The target is the uncharacterized protein MJ0319 from Methanocaldococcus jannaschii.

Target sequence: MNGIRRIVLDILKPHEPKITDMALKLTSLSNIDGVNITVYEIDKETENVKVTIEGNNLDFDEIQEIIESLGGTIHSIDEVVAGKKIIEEVRTPQDRH

Starting minibinder: SEEIKKVRFFLYLPALLEDGDDGDEDVKILKRFYNALKGNKWLMDQLEKPDDADSKDFRTAYAILEKSAKFNGYTLDEIYDIYKSVKERRERQ

Here is the predicted structure of the unmutated complex.
Amino acid sequence: MNGIRRIVLDILKPHEPKITDMALKLTSLSNIDGVNITVYEIDKETENVKVTIEGNNLDFDEIQEIIESLGGTIHSIDEVVAGKKIIEEVRTPQDRH
Amino acid sequence: SEEIKKVRFFLYLPALLEDGDDGDEDVKILKRFYNALKGNKWLMDQLEKPDDADSKDFRTAYAILEKSAKFNGYTLDEIYDIYKSVKERRERQ
Repeated sequence: MNGIRRIVLDILKPHEPKITDMALKLTSLSNIDGVNITVYEIDKETENVKVTIEGNNLDFDEIQEIIESLGGTIHSIDEVVAGKKIIEEVRTPQDRH
Repeated sequence: SEEIKKVRFFLYLPALLEDGDDGDEDVKILKRFYNALKGNKWLMDQLEKPDDADSKDFRTAYAILEKSAKFNGYTLDEIYDIYKSVKERRERQ
């Protein structure tokens, strides 16, 4: 297993299509093993969602195209994990002083 | 209405930016704003429809523009003012 293994995205989208449709469309890519979409802000016209995508050799341009075809705008890439070994985020309080 | 103008100006950005693609800082700001949104198919489809400031779809398009401007450090009013400034400078030349 190699290449990009996880991407976490901050996305602004209209209320439609629903996050269920977005999740199913993303999982249609053979390189994607799983998708989590979590809504963290809902306004009258839009919602902000965190999209976590895991798989093998993920293609960001391909993922971006799907998200944008569904009316999403990617505000930021919040996390990327790549390589043979998945390295999780490490919290380090050592630079407090 | 002013709200309609602050949505419709987006349609005119491709032409304006094509002609102003140099070292102009205002042009750079407009390009960043446009490039972040130009791939949003839902937004582009809405902008091709007749204007209806009271529709849910119009208000959603306005909100997308406003929030994406804010993400880039600007209000939509500021982006629109920058657009007008670039357009006016080009018309004087």

All structures and outcomes here are computed rather than measured, with each effect coming from a comparison of predicted interfaces.

## Trial 1

The combination p.Gly23Asp, p.Leu37Ile, p.Thr60Val and p.Phe71Arg is predicted to bind more weakly than the starting design, which stays the baseline. Arg71 in binder helix 4 still lies against target His75, adding a salt bridge to target Asp10 and a hydrogen bond to Ser76. Binder Ile37 and Val60 keep the old packing and Asp23 has no lasting contact, but binder Lys41 exchanges its backbone hydrogen bond with target Glu68 for a salt bridge to Glu65. The new polar pairs may not repay the cost of shedding water.

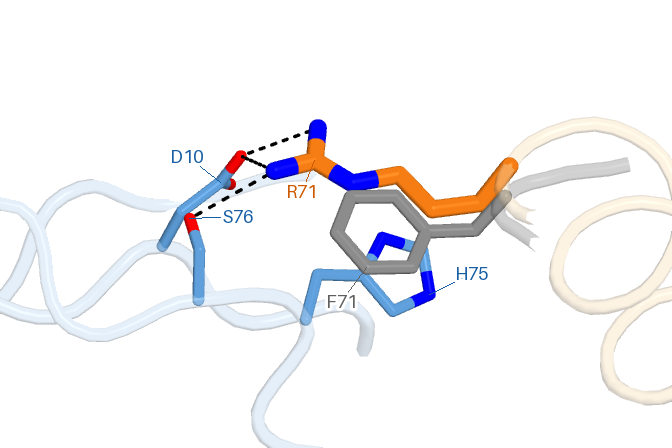
The p.Phe71Arg site, with the old side chain in gray, the new one in orange and target Asp10, His75 and Ser76 in blue. These views use one predicted model apiece and draw its polar contacts as dashes; only those that persist from model to model count as bonds in the text.

## Trial 2

Together, p.Leu37Asn, p.Phe58Tyr, p.Ile64Phe and p.Phe71His are disfavored by the calculation and dropped. Binder Phe64 covers more of the target than isoleucine, and His71 hydrogen bonds to target His75. However, binder Asn37 only grazes target Thr73, binder Thr60 leaves target Pro14, and the backbone bond to target Glu68 disappears again. Binder Tyr58 makes no persistent contact, though it could affect the fold. No single mutation can be blamed.

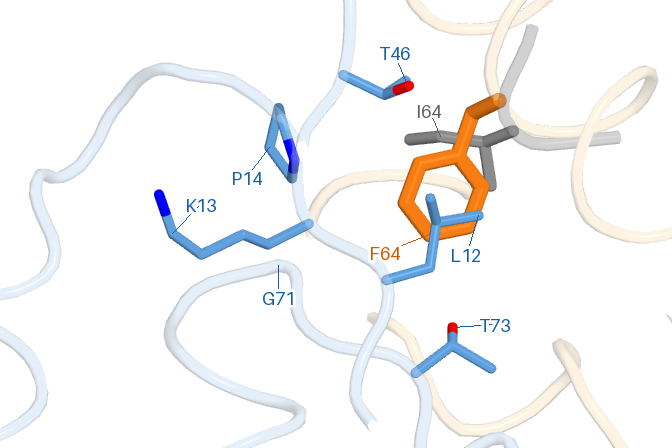
The p.Ile64Phe site among target Leu12, Lys13, Pro14, Thr46 and Thr73.

## Trial 3

With p.Ala36Val, p.Thr60Lys and p.Ile64Phe, the design is predicted to bind more tightly and becomes the baseline. Binder Ile64 rested only on target Leu12, whereas Phe64 also reaches Lys13, Pro14 and Thr73, a strand surface whose nonpolar groups plausibly suit a broad ring. Binder Val36 and Lys60 make only glancing contacts, and binder Lys67 gains a salt bridge to target Glu41. This trial does not separate the three contributions.

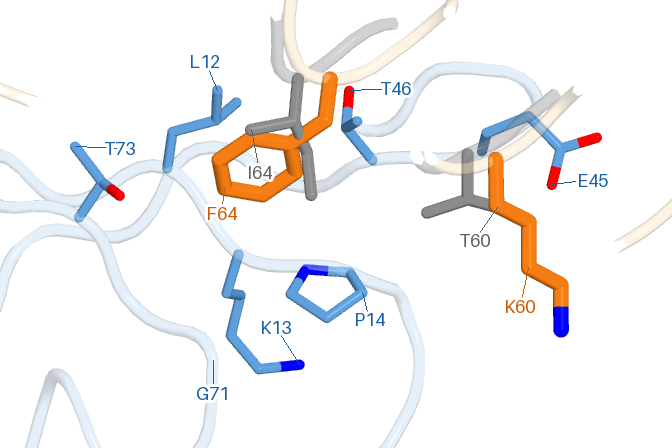
Mutations p.Ile64Phe and p.Thr60Lys with target Leu12, Lys13, Pro14, Glu45 and Thr73.

## Trial 4

The single mutation p.Asn40Gln is strongly disfavored by the calculation, so Asn40 stays. From a binder loop, this asparagine sits against target Gly71 and hydrogen bonds to its backbone and to target Thr73. Glutamine keeps the Thr73 bond but moves the backbone bond to target Gly72. Meanwhile, binder Trp42 loses target Pro14 and Gly71, and binder Phe64 loses Thr73. One extra methylene seems enough to disturb the neighboring packing.

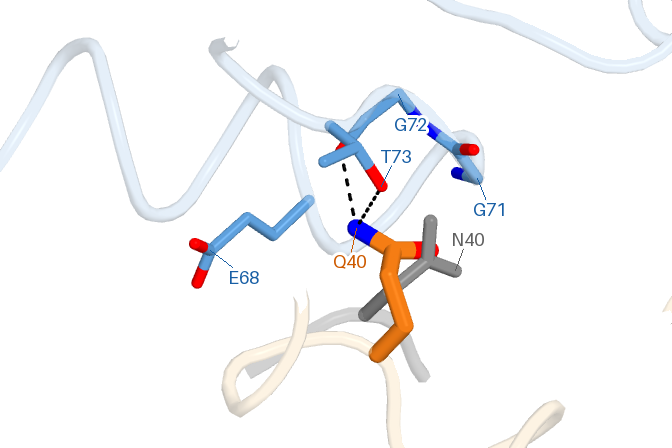
The p.Asn40Gln site beside target Glu68, Gly71, Gly72 and Thr73.

## Trial 5

With p.Lys60Asn, predicted binding is essentially unchanged, and the baseline keeps lysine. Either side chain on binder helix 4 merely brushes target Glu45, suggesting that the positive charge adds little despite the nearby acid.

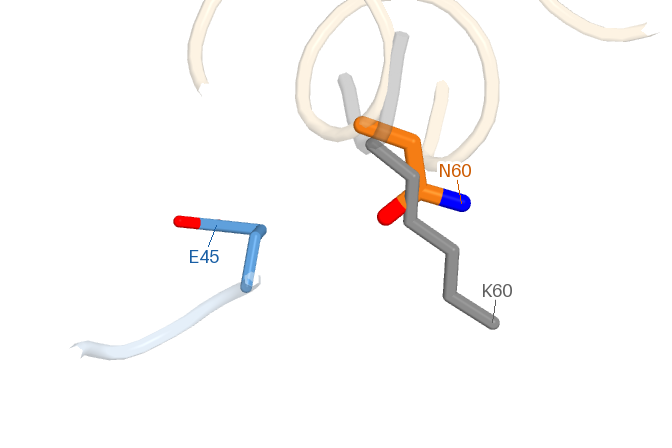
The p.Lys60Asn site near target Glu45.

## Trial 6

The p.Phe64Thr variant is predicted to bind far more weakly and is set aside. Where the binder's ring spanned target Leu12, Lys13, Pro14 and Thr73, threonine hardly reaches Leu12 and Thr46. This isolates position 64 as important, probably because a short, partly polar side chain cannot fill the space.

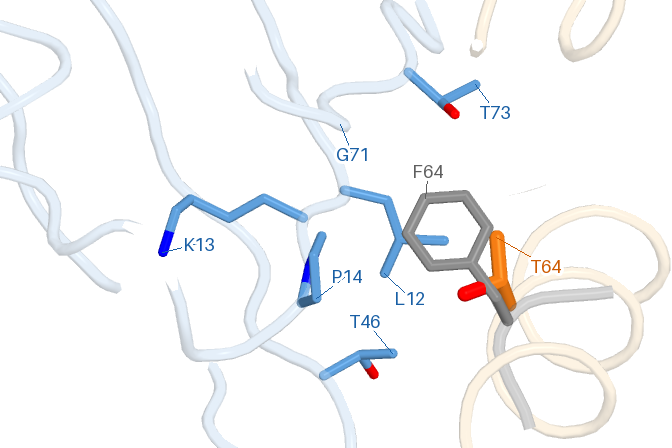
The p.Phe64Thr site with target Leu12, Lys13, Pro14, Thr46 and Thr73.

## Trial 7

The set p.Glu18Pro, p.Val36Ala, p.Leu47Ile and p.Phe71His is probably disfavored by the calculation and is not kept. Binder His71 bonds to the backbone of target His75, but binder Ser68 loses its hydrogen bond to that residue, and the light contact at binder position 36 shrinks. Binder positions 18 and 47 have no stable target contact, although proline could strain helix 1.

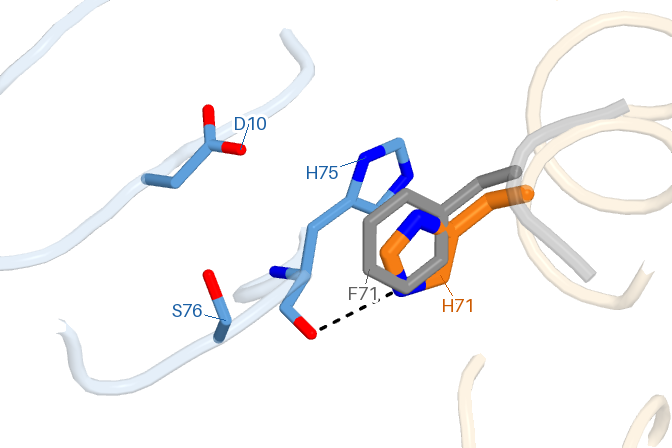
The p.Phe71His site with target Asp10, His75 and Ser76.

## Trial 8

Combining p.Val36Thr, p.Gly39Asn, p.Asn40Tyr and p.Arg59Lys gives much weaker predicted binding, so the baseline holds. The binder can no longer be placed reliably, leaving its new contacts unknown. Previously, binder Asn40 bonded to target Gly71 and Thr73, and binder Arg59 paired with target Glu45. A bulky tyrosine where even glutamine fits poorly is a reasonable suspect, but the other mutations may contribute.

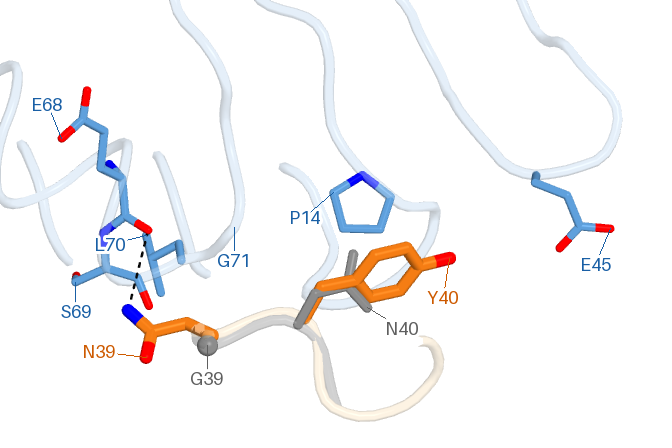
Mutations p.Asn40Tyr and p.Gly39Asn near target Pro14, Glu68, Ser69 and Gly71, with the old binder overlaid on the new pose.

## Trial 9

On its own, p.Asn40His is heavily disfavored by the calculation and discarded. No trustworthy pose emerges. Histidine can donate and accept hydrogen bonds, but its ring presumably cannot reproduce the way the binder's small amide bridges target Gly71 and Thr73.

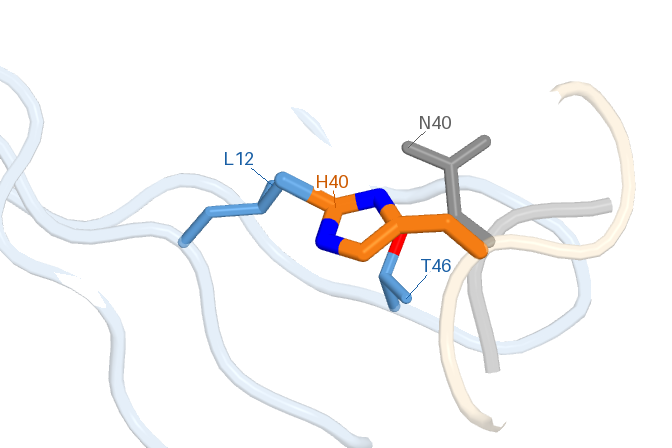
The p.Asn40His site with target Leu12 and Thr46, the old binder superposed on the new pose.

## Trial 10

The calculation is about neutral on p.Tyr12Glu, p.Val36Ala, p.Lys56Glu and p.Phe71His, and none is carried forward. Binder His71 hydrogen bonds to both the backbone and side chain of target His75 while binder Ser68 loses its bond there, so gain and loss may cancel. Binder Ala36 only skims the target, and neither new glutamate engages it consistently.

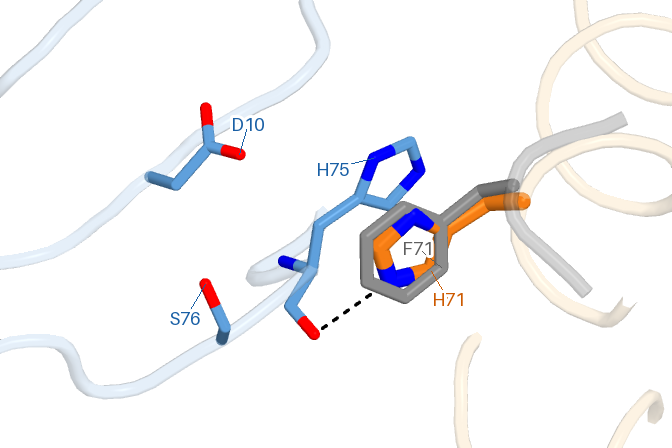
Target Asp10, His75 and Ser76 around p.Phe71His.

## Trial 11

With p.Phe64Ala, the design is predicted to bind much more weakly, and Phe64 remains. The pose is too uncertain to read contacts from. As with threonine, the likely cause is the loss of nonpolar bulk over target Leu12 and Pro14.

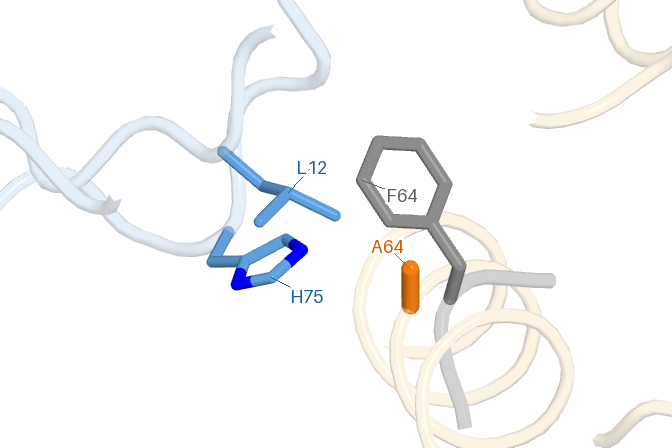
The p.Phe64Ala site with target Leu12 and His75, the old binder overlaid on the new pose.

## Trial 12

The mutation p.Gly39Tyr is probably disfavored by the calculation, so glycine stays. Both residues only graze target Glu68, and binder Val36, Arg59 and Lys60 actually gain packing. The contacts do not explain the result, though this binder loop may prefer glycine's backbone freedom.

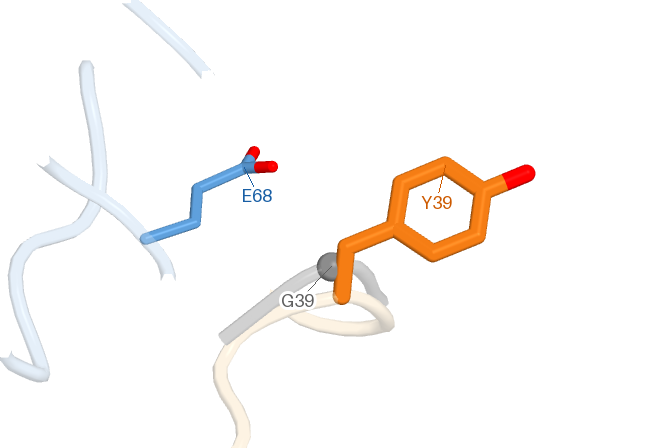
The p.Gly39Tyr site next to target Glu68.

## Trial 13

A variant carrying p.Trp42Ile, p.Ala63Tyr, p.Ser68Ile and p.Phe71Trp is predicted to bind more weakly and is dropped. Ile42 in binder helix 3 keeps target Gly71 but trades Pro14 for Pro17 and Leu70. The three enlarged side chains on binder helix 4 all add packing, yet binder position 68 loses its hydrogen bond to target His75 and binder Lys67 its salt bridge to target Glu41. The extra bulk apparently does not make up for what it displaces.

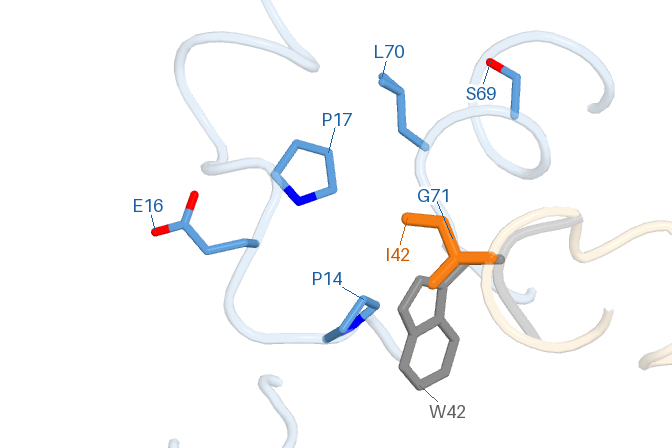
The p.Trp42Ile site among target Pro14, Pro17, Leu70 and Gly71.

## Trial 14

The calculation strongly disfavors p.Phe64Asn, leaving the baseline as it is. The binder again has no dependable placement. A small polar amide seems a poor substitute for a ring lying over target Leu12 and Pro14, in line with threonine and alanine.

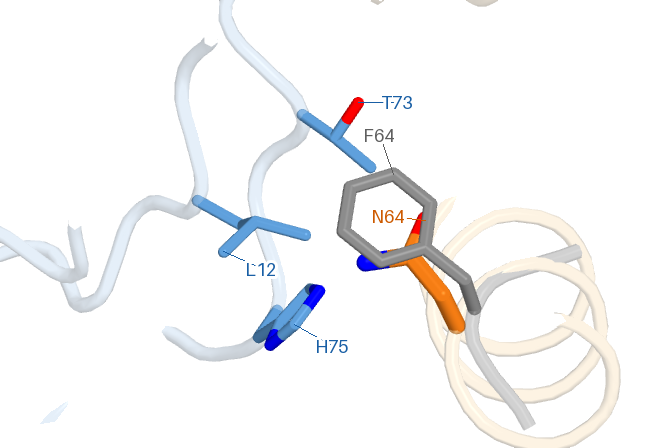
The p.Phe64Asn site with target Leu12, Thr73 and His75, the old binder superposed on the new pose.

## Trial 15

With p.Lys41Tyr, predicted binding is probably weaker, and lysine is retained. Lys41 in binder helix 3 shares a backbone-to-backbone hydrogen bond with target Glu68, whereas tyrosine scarcely meets that residue. Since the bond uses no side-chain atoms, the ring may be shifting the main chain.

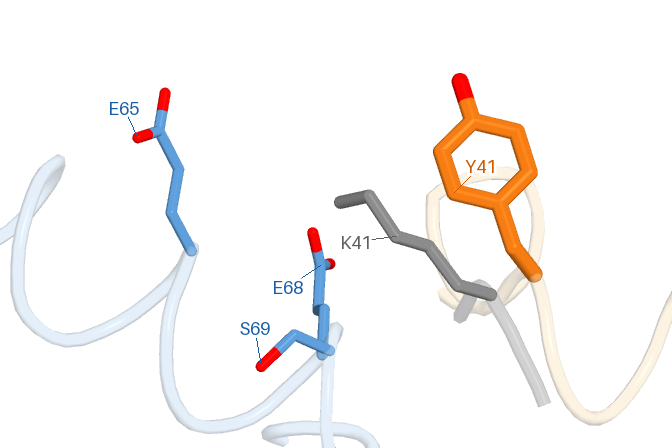
The p.Lys41Tyr site beside target Glu65, Glu68 and Ser69.

## Trial 16

On its own, p.Phe71His is favored by the calculation and joins the baseline. The binder's imidazole preserves the packing against target His75 and adds a hydrogen bond to it, while binder Phe64 extends to target Thr46. A polar ring plausibly suits this polar partner. In trials 2, 7 and 10, accompanying mutations may have masked the benefit.

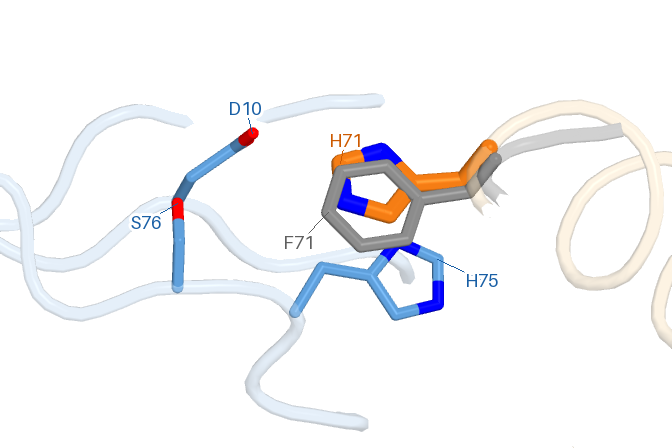
The p.Phe71His site alongside target Asp10, His75 and Ser76.

## Trial 17

Together, p.Trp42Ile, p.Lys60Asn and p.Phe64Met leave predicted binding about level and are not adopted. Binder Met64 still covers target Leu12, Lys13, Pro14 and Thr46, missing only Thr73, which suggests that nonpolar size matters more than aromaticity. Binder Ile42 again shifts toward target Pro17 and Leu70, and binder Asn60 remains marginal. The salt bridge to target Glu41 is lost with no net penalty.

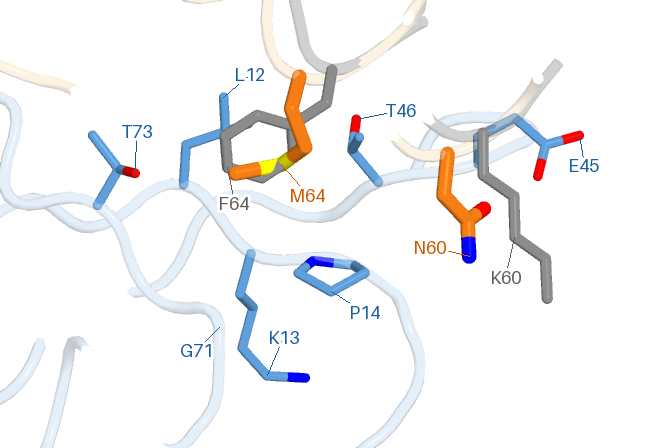
Mutations p.Phe64Met and p.Lys60Asn with target Leu12, Lys13, Pro14, Glu45, Thr46 and Thr73.

## Trial 18

The combination p.Arg8Lys, p.Leu37Asn, p.Asn72Asp and p.Arg90Lys is predicted to bind more tightly, and all four enter the baseline. Only position 37, in binder helix 2, has a lasting target contact: leucine's packing against target Thr73 becomes a hydrogen bond. Pairing an amide with that hydroxyl may help, but indirect effects of the other mutations cannot be excluded. Asn37 made no such bond in trial 2, so its surroundings seem to matter.

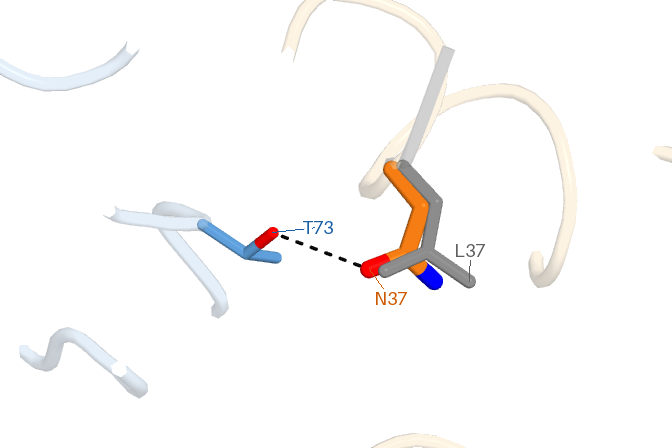
The p.Leu37Asn site next to target Thr73.

## Trial 19

The set p.Glu18Ala, p.Asp45Glu and p.Ala53Pro makes no appreciable difference to the calculation, so the baseline stands. These binder positions, in helix 1, helix 3 and a loop, form no sustained target contact before or after. Binder His71 gains a hydrogen bond to target Asp10 without evident benefit.

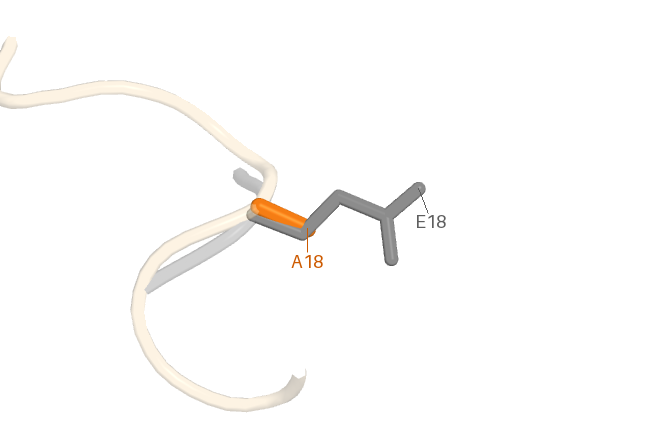
The p.Glu18Ala site, with no target residue near enough to draw.

## The resulting design

The overall best design comes from trial 18 and is predicted to bind far more tightly than the start. It carries p.Arg8Lys, p.Ala36Val, p.Leu37Asn, p.Thr60Lys, p.Ile64Phe, p.Phe71His, p.Asn72Asp and p.Arg90Lys.

Final sequence: SEEIKKVKFFLYLPALLEDGDDGDEDVKILKRFYNVNKGNKWLMDQLEKPDDADSKDFRKAYAFLEKSAKHDGYTLDEIYDIYKSVKERKERQ

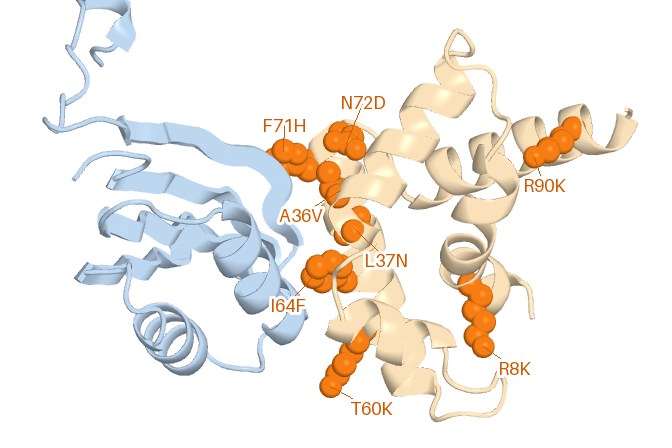
The whole final complex, with the target pale blue, the binder pale orange and side chains that differ from the start as orange spheres.

The predictions favor two anchors on the binder. Position 64 needs a large nonpolar side chain over target Leu12, Lys13 and Pro14: phenylalanine, or possibly methionine, which was tried only in combination. Position 40 needs asparagine to bridge target Gly71 and Thr73.

Around these, the calculation favors binder His71 against target His75 and, less certainly, binder Asn37 bonded to target Thr73. The best model also keeps binder Ser68 bonded to target His75, binder Trp42 on target Pro14 and Gly71, the backbone of binder Lys41 paired with target Glu68, and binder Lys67 salt-bridged to target Glu41 and Asp43.

The predictions argue most strongly against small or polar residues at binder position 64 and larger ones at 40, and tentatively against tyrosine at 39 or 41. They also give little reason to chase extra contacts for their own sake, since several variants add packing or salt bridges and are still predicted to bind more weakly.